A protein surface made of strands, charged side chains and a few rings poses an awkward chemical problem. Its polar groups are already well served by water, so a binder has to replace the hydrogen bonds it displaces while finding enough nonpolar surface to bury. The site here, on a bacterial thioesterase domain-containing protein, was of that kind.

Target sequence: MEHPYAELIGFHFEEQRPGYSRCVLEVGDKHRNPHGVTHGAVLYALADTGMGAALYPTLEPGQMCATIQITMNYFKPVVSGVVTCTTEVVNRGKTVAHLESRLFAGELLVATANGNYSIFTPRGSAS

The starting design, a helical minibinder of 75 residues: QVERAYAAGGPDTQEAYRWLRRQIQELAAGPRDPRQMRVVRRSLESLREEARGTSEAAIVSVLVEYLLRALRALQ

Every structure and binding outcome below came from computation rather than experiment.

In the starting model, the binder's third helix lay along the target strand from Phe13 to Arg17. Its second helix met the target's Arg17, the loop residue Pro18, and the helical residues Tyr56 and Pro57. Each new design was made from the running best.

The first design carried R38I, replacing a third-helix arginine that only grazed the target's Glu14. The result was predicted to be a far looser binder than the start. No reliable binding arrangement emerged, and the arginine's slight contact did not explain so large a loss.

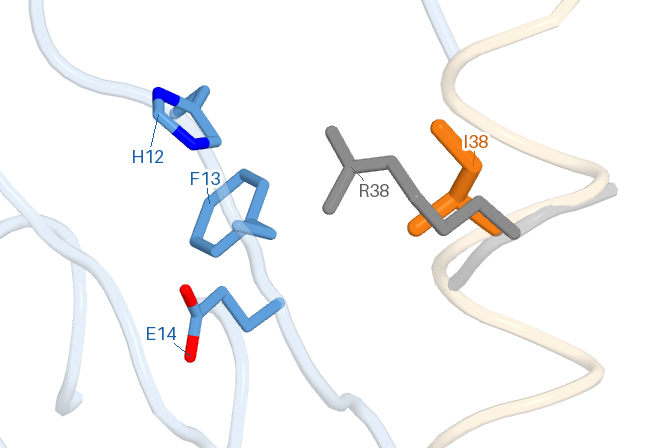
R38I laid onto the earlier pose, with the old side chain in gray, the new one in orange, and target His12, Phe13 and Glu14 in blue. These views use one predicted model apiece and draw its polar contacts as dashes; only those that persist from model to model count as bonds in the text.

E15D+R42Y changed the binder's Glu15, which rested on target Pro18 from the second helix, and its Arg42, which lay against target Glu14 from the third. Following these mutations, the target was expected to be bound far worse than by the running best. The complex had no convincing geometry, and this design alone could not show which mutation was responsible.

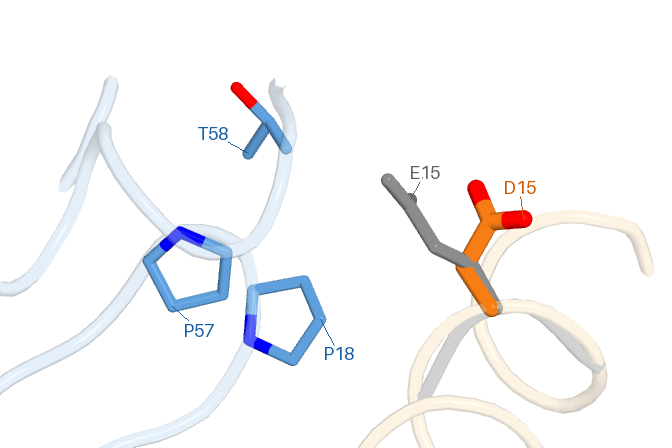
E15D laid onto the earlier pose, near target Pro18, Pro57 and Thr58.

R35Y+S61D replaced the binder's Arg35, a third-helix residue that brushed target Glu7, and Ser61, a fourth-helix residue with no lasting target contact. Predicted affinity rose, making this the running best. Tyr35 lay against the target's His12 and Phe13 and hydrogen-bonded to the Phe13 backbone, while Asp61 found no steady partner. The tyrosine was therefore the likelier contributor, but the mutations arrived together and both were carried forward.

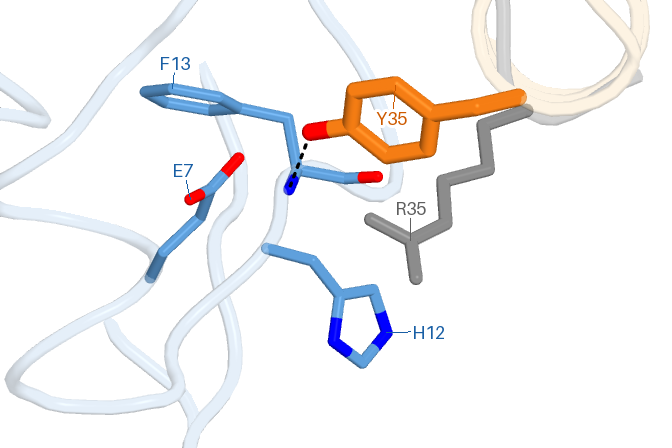
R35Y with target Glu7, His12 and Phe13.

V39K put lysine in place of a third-helix valine nestled against the target's Phe13, Glu14 and Glu15. Modelled binding went down sharply, and the binder could not be placed with confidence. A positive charge near two glutamates looks attractive on paper, but this spot probably needed the close fit of a compact, nonpolar side chain.

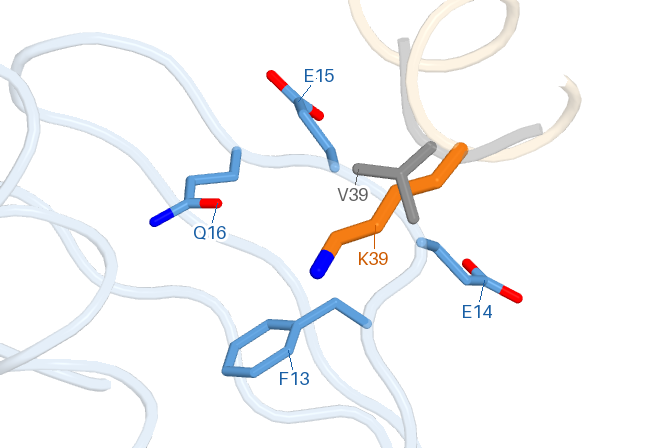
V39K laid onto the earlier pose, beside target Phe13, Glu14, Glu15 and Gln16.

Y35F removed just the hydroxyl from the binder's Tyr35, which touched target His12 and Phe13 and bonded to the latter's backbone. Against the running best, the computed outcome was strongly negative for binding. The binder shifted, and Phe35 kept no consistent contact with the target. The hydroxyl's hydrogen bond had apparently been holding the ring in place.

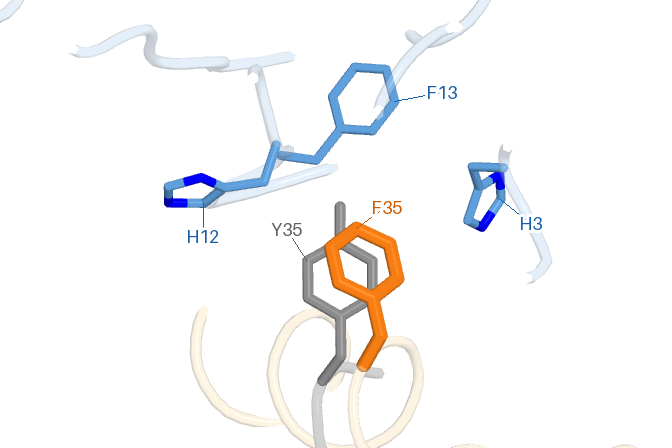
Y35F with target His3, His12 and Phe13.

Next came E15N, exchanging the binder glutamate that leaned on target Pro18 for a shorter, neutral amide. This was predicted to be about as tight a binder as the running best, and was not kept. Asn15 only skimmed the proline, suggesting that neither the glutamate's charge nor its contact had added much.

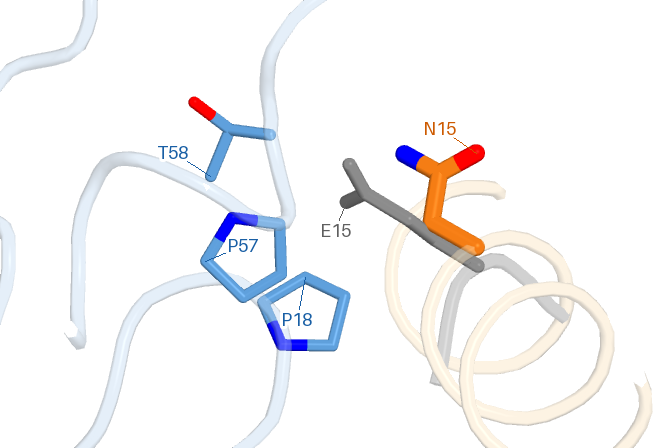
E15N with target Pro18, Pro57 and Thr58.

E15D shortened the same binder side chain beside target Pro18 while preserving its charge. After this mutation, the target was expected to be bound about as well as before, so the running best stood. Aspartate maintained the proline contact. Its harmlessness here pointed to R42Y as the likely problem in the earlier pair, although that pair was tested on the starting design.

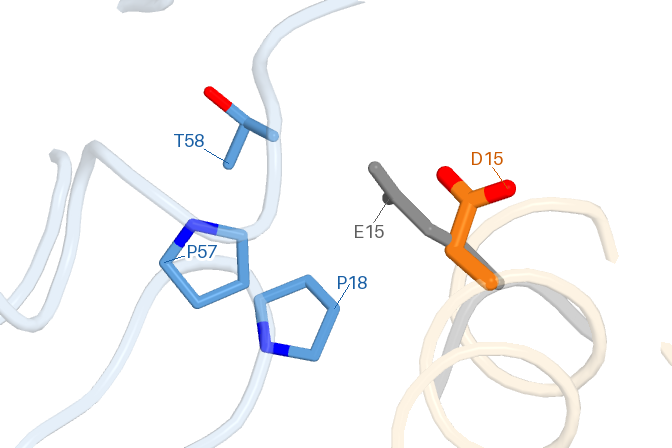
E15D with target Pro18, Pro57 and Thr58.

R42N replaced the binder's Arg42, which in the running best both lay against target Glu14 and formed a salt bridge with it. The variant's predicted affinity climbed above the running best, and the mutation was carried forward. Asn42 hydrogen-bonded to both the backbone and the side chain of Glu14. A short amide has less flexibility to lose than arginine, and its bonds may have been worth more than a salt bridge competing with water.

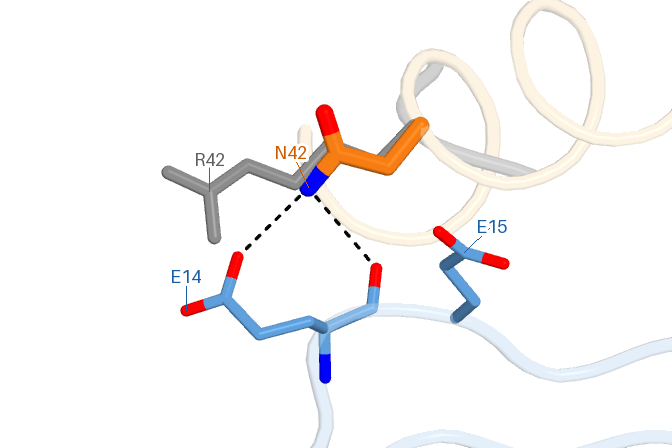
R42N with target Glu14 and Glu15.

S43R introduced a long, charged side chain where the binder's Ser43, on the third helix, hydrogen-bonded to the backbone of target Gln16. Predicted binding fell steeply, with no dependable docking arrangement. A serine that reaches the target's main chain must sit very close to it, so there was probably too little room for arginine.

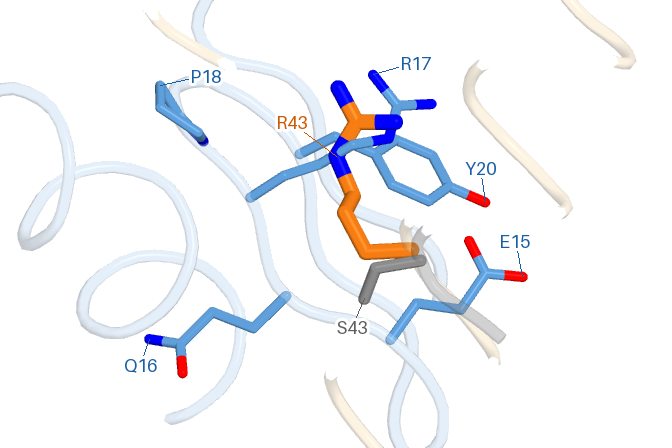
S43R laid onto the earlier pose, among target Glu15, Gln16, Arg17, Pro18 and Tyr20.

W19N replaced the binder's second-helix tryptophan, whose rings spanned the target's Arg17, Pro18, Tyr56 and Pro57. Compared with the running best, the computed effect on binding was heavily negative. No well-defined complex remained, presumably because a small polar amide could not cover the largely nonpolar patch beneath the tryptophan.

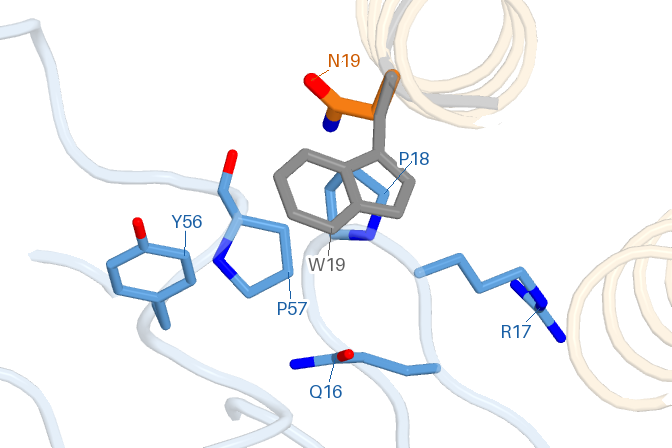
W19N laid onto the earlier pose, facing target Gln16, Arg17, Pro18, Tyr56 and Pro57.

With W19S, the tryptophan covering that same target patch became serine. The resulting design was modelled as a far looser binder than the running best. Ser19 still touched target Pro18, but the contacts with Arg17, Tyr56 and Pro57 were gone. Both replacements suggested that this position depended on a broad hydrophobic surface.

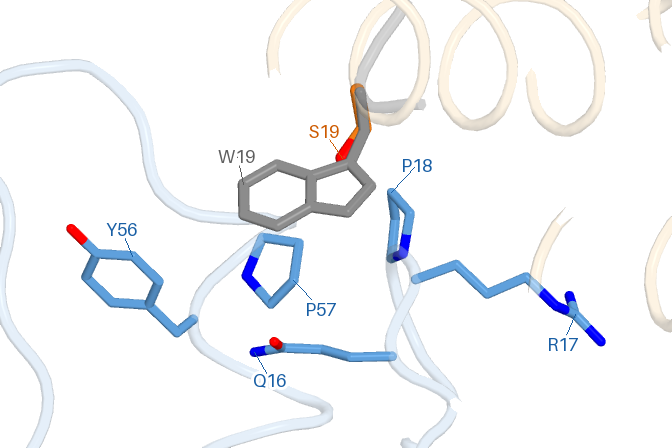
W19S with target Gln16, Arg17, Pro18, Tyr56 and Pro57.

V39K was then tried in the binder carrying Asn42, again removing the valine seated against target Phe13, Glu14 and Glu15. Following the mutation, the target was predicted to be bound much worse than by the running best. Once more there was no trustworthy placement, so the new hydrogen bonds a helical turn away seemed unable to compensate.

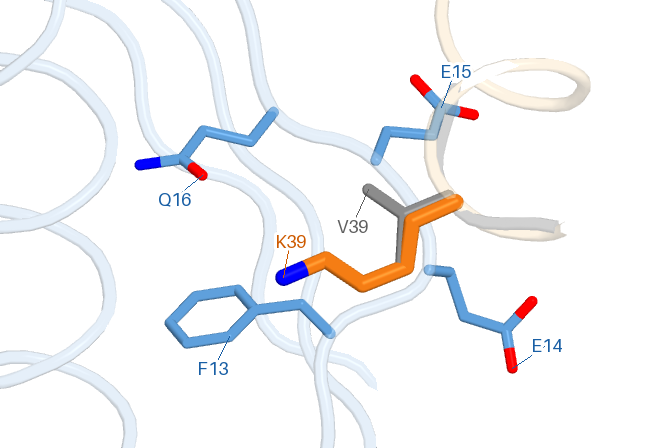
V39K laid onto the earlier pose, beside target Phe13, Glu14, Glu15 and Gln16.

E15R reversed the charge of the binder glutamate resting on target Pro18. Computed affinity stayed roughly level with the running best, and the mutation was set aside. Arg15 also lay against the proline. With negative, neutral and positive residues performing alike, charge appeared to matter little here.

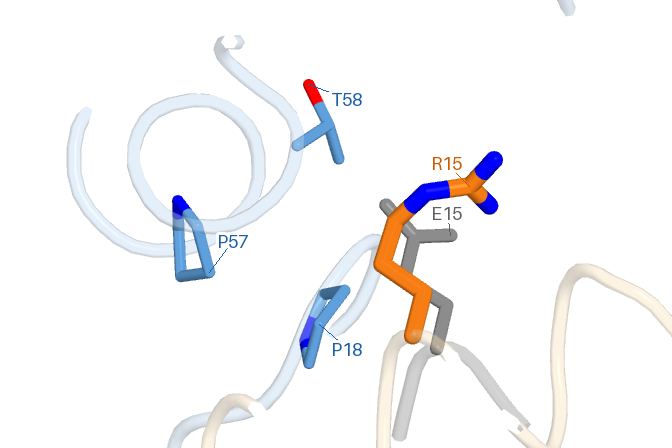
E15R with target Pro18, Pro57 and Thr58.

E50K reversed another charge, at the third-helix glutamate that formed a salt bridge with target Arg17. Predicted binding stayed about where it was, and the running best kept Glu50. Lys50 sat near the like-charged arginine but also made contact with target Tyr20. That contact may have offset the electrostatic cost, or the salt bridge may never have been worth much.

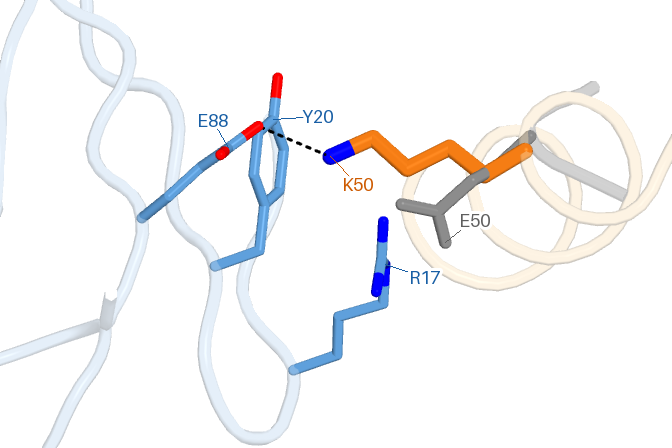
E50K with target Arg17, Tyr20 and Glu88.

Y35E substituted glutamate for the binder tyrosine that lay against target His12 and bonded to the Phe13 backbone. Set against the running best, the computed result for binding was strongly unfavorable, and the binder found no convincing position. Glutamate has no ring and, when charged, cannot donate a hydrogen bond, so it probably could do neither of the tyrosine's jobs.

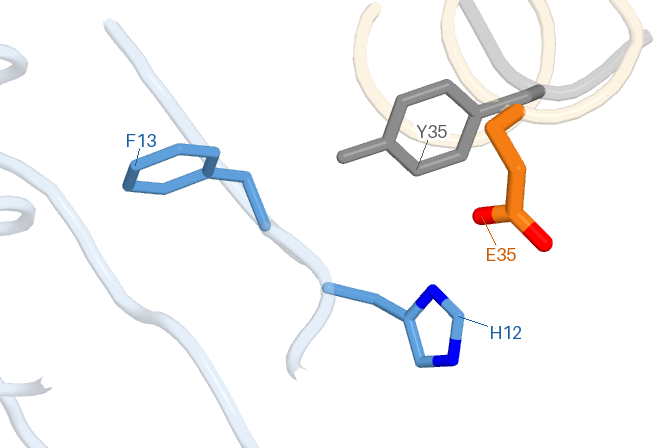
Y35E with target His12 and Phe13.

S43G removed the side chain of the binder serine that bonded to the backbone of target Gln16. This design was predicted to be a much weaker binder than the running best, with no reliable bound structure. Crowding could not explain the loss this time. Glycine likely gave up the hydrogen bond, as arginine may have done, and could also have loosened the helix.

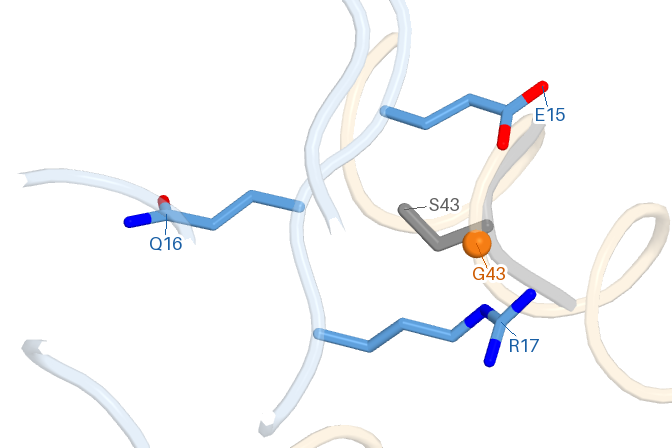
S43G laid onto the earlier pose, near target Glu15, Gln16 and Arg17.

E15L placed leucine where the binder's glutamate met target Pro18. After this mutation, the target was expected to be bound better, and the design became the running best. Leu15 touched the same proline, so the contacts alone did not explain the gain. A plausible reason is that leucine's hydrocarbon suited the nonpolar ring better than glutamate, aspartate, asparagine or arginine had.

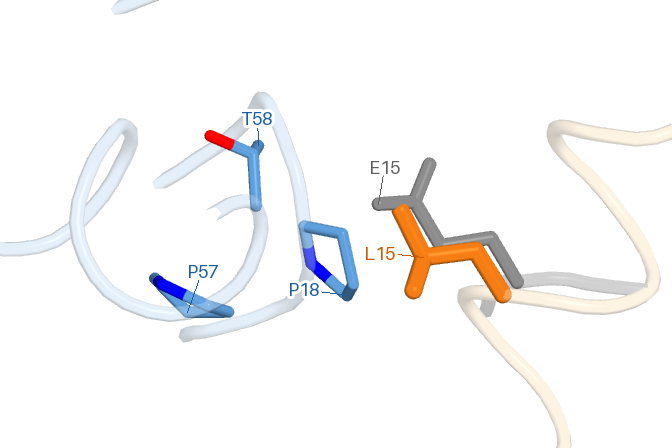
E15L with target Pro18, Pro57 and Thr58.

The best design overall combined E15L+R35Y+R42N+S61D. It had a confidently modelled interface and was predicted to bind far better than the start.

Final sequence: QVERAYAAGGPDTQLAYRWLRRQIQELAAGPRDPYQMRVVRNSLESLREEARGTSEAAIVDVLVEYLLRALRALQ

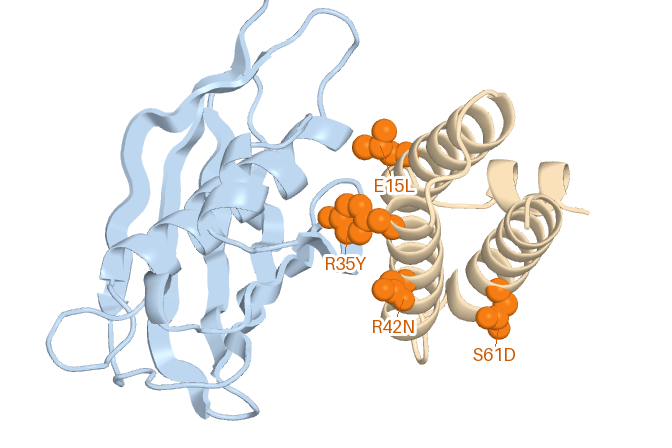
The whole final complex, with the target in pale blue, the binder in pale orange, and the side chains that differ from the start as orange spheres.

For this target, the predictions favor a helix that hydrogen-bonds directly to the strand's backbone, with binder Tyr35 reaching target Phe13, Asn42 reaching Glu14, and Ser43 reaching Gln16. Position 35 appears to need a hydroxyl on its ring, position 42 suits a short amide, and position 43 suits a small side chain that can hydrogen-bond. Among these polar contacts, the binder's Val39 supplies a compact nonpolar fit. Farther along, binder Ser46 bonds to target Glu15 and Arg17, and binder Leu47 rests against that arginine, though neither position was varied.

On the neighboring helix, the predictions favor hydrophobic cover: a broad tryptophan at binder position 19 over target Pro18, Tyr56 and Pro57, and leucine at position 15 against Pro18. Charge at binder positions 15 and 50 seems to count for little, while Arg38 is worth keeping even though its role is unclear. The binder changes to avoid are phenylalanine or glutamate at 35, isoleucine at 38, lysine at 39, arginine or glycine at 43, small polar residues at 19, and probably tyrosine at 42.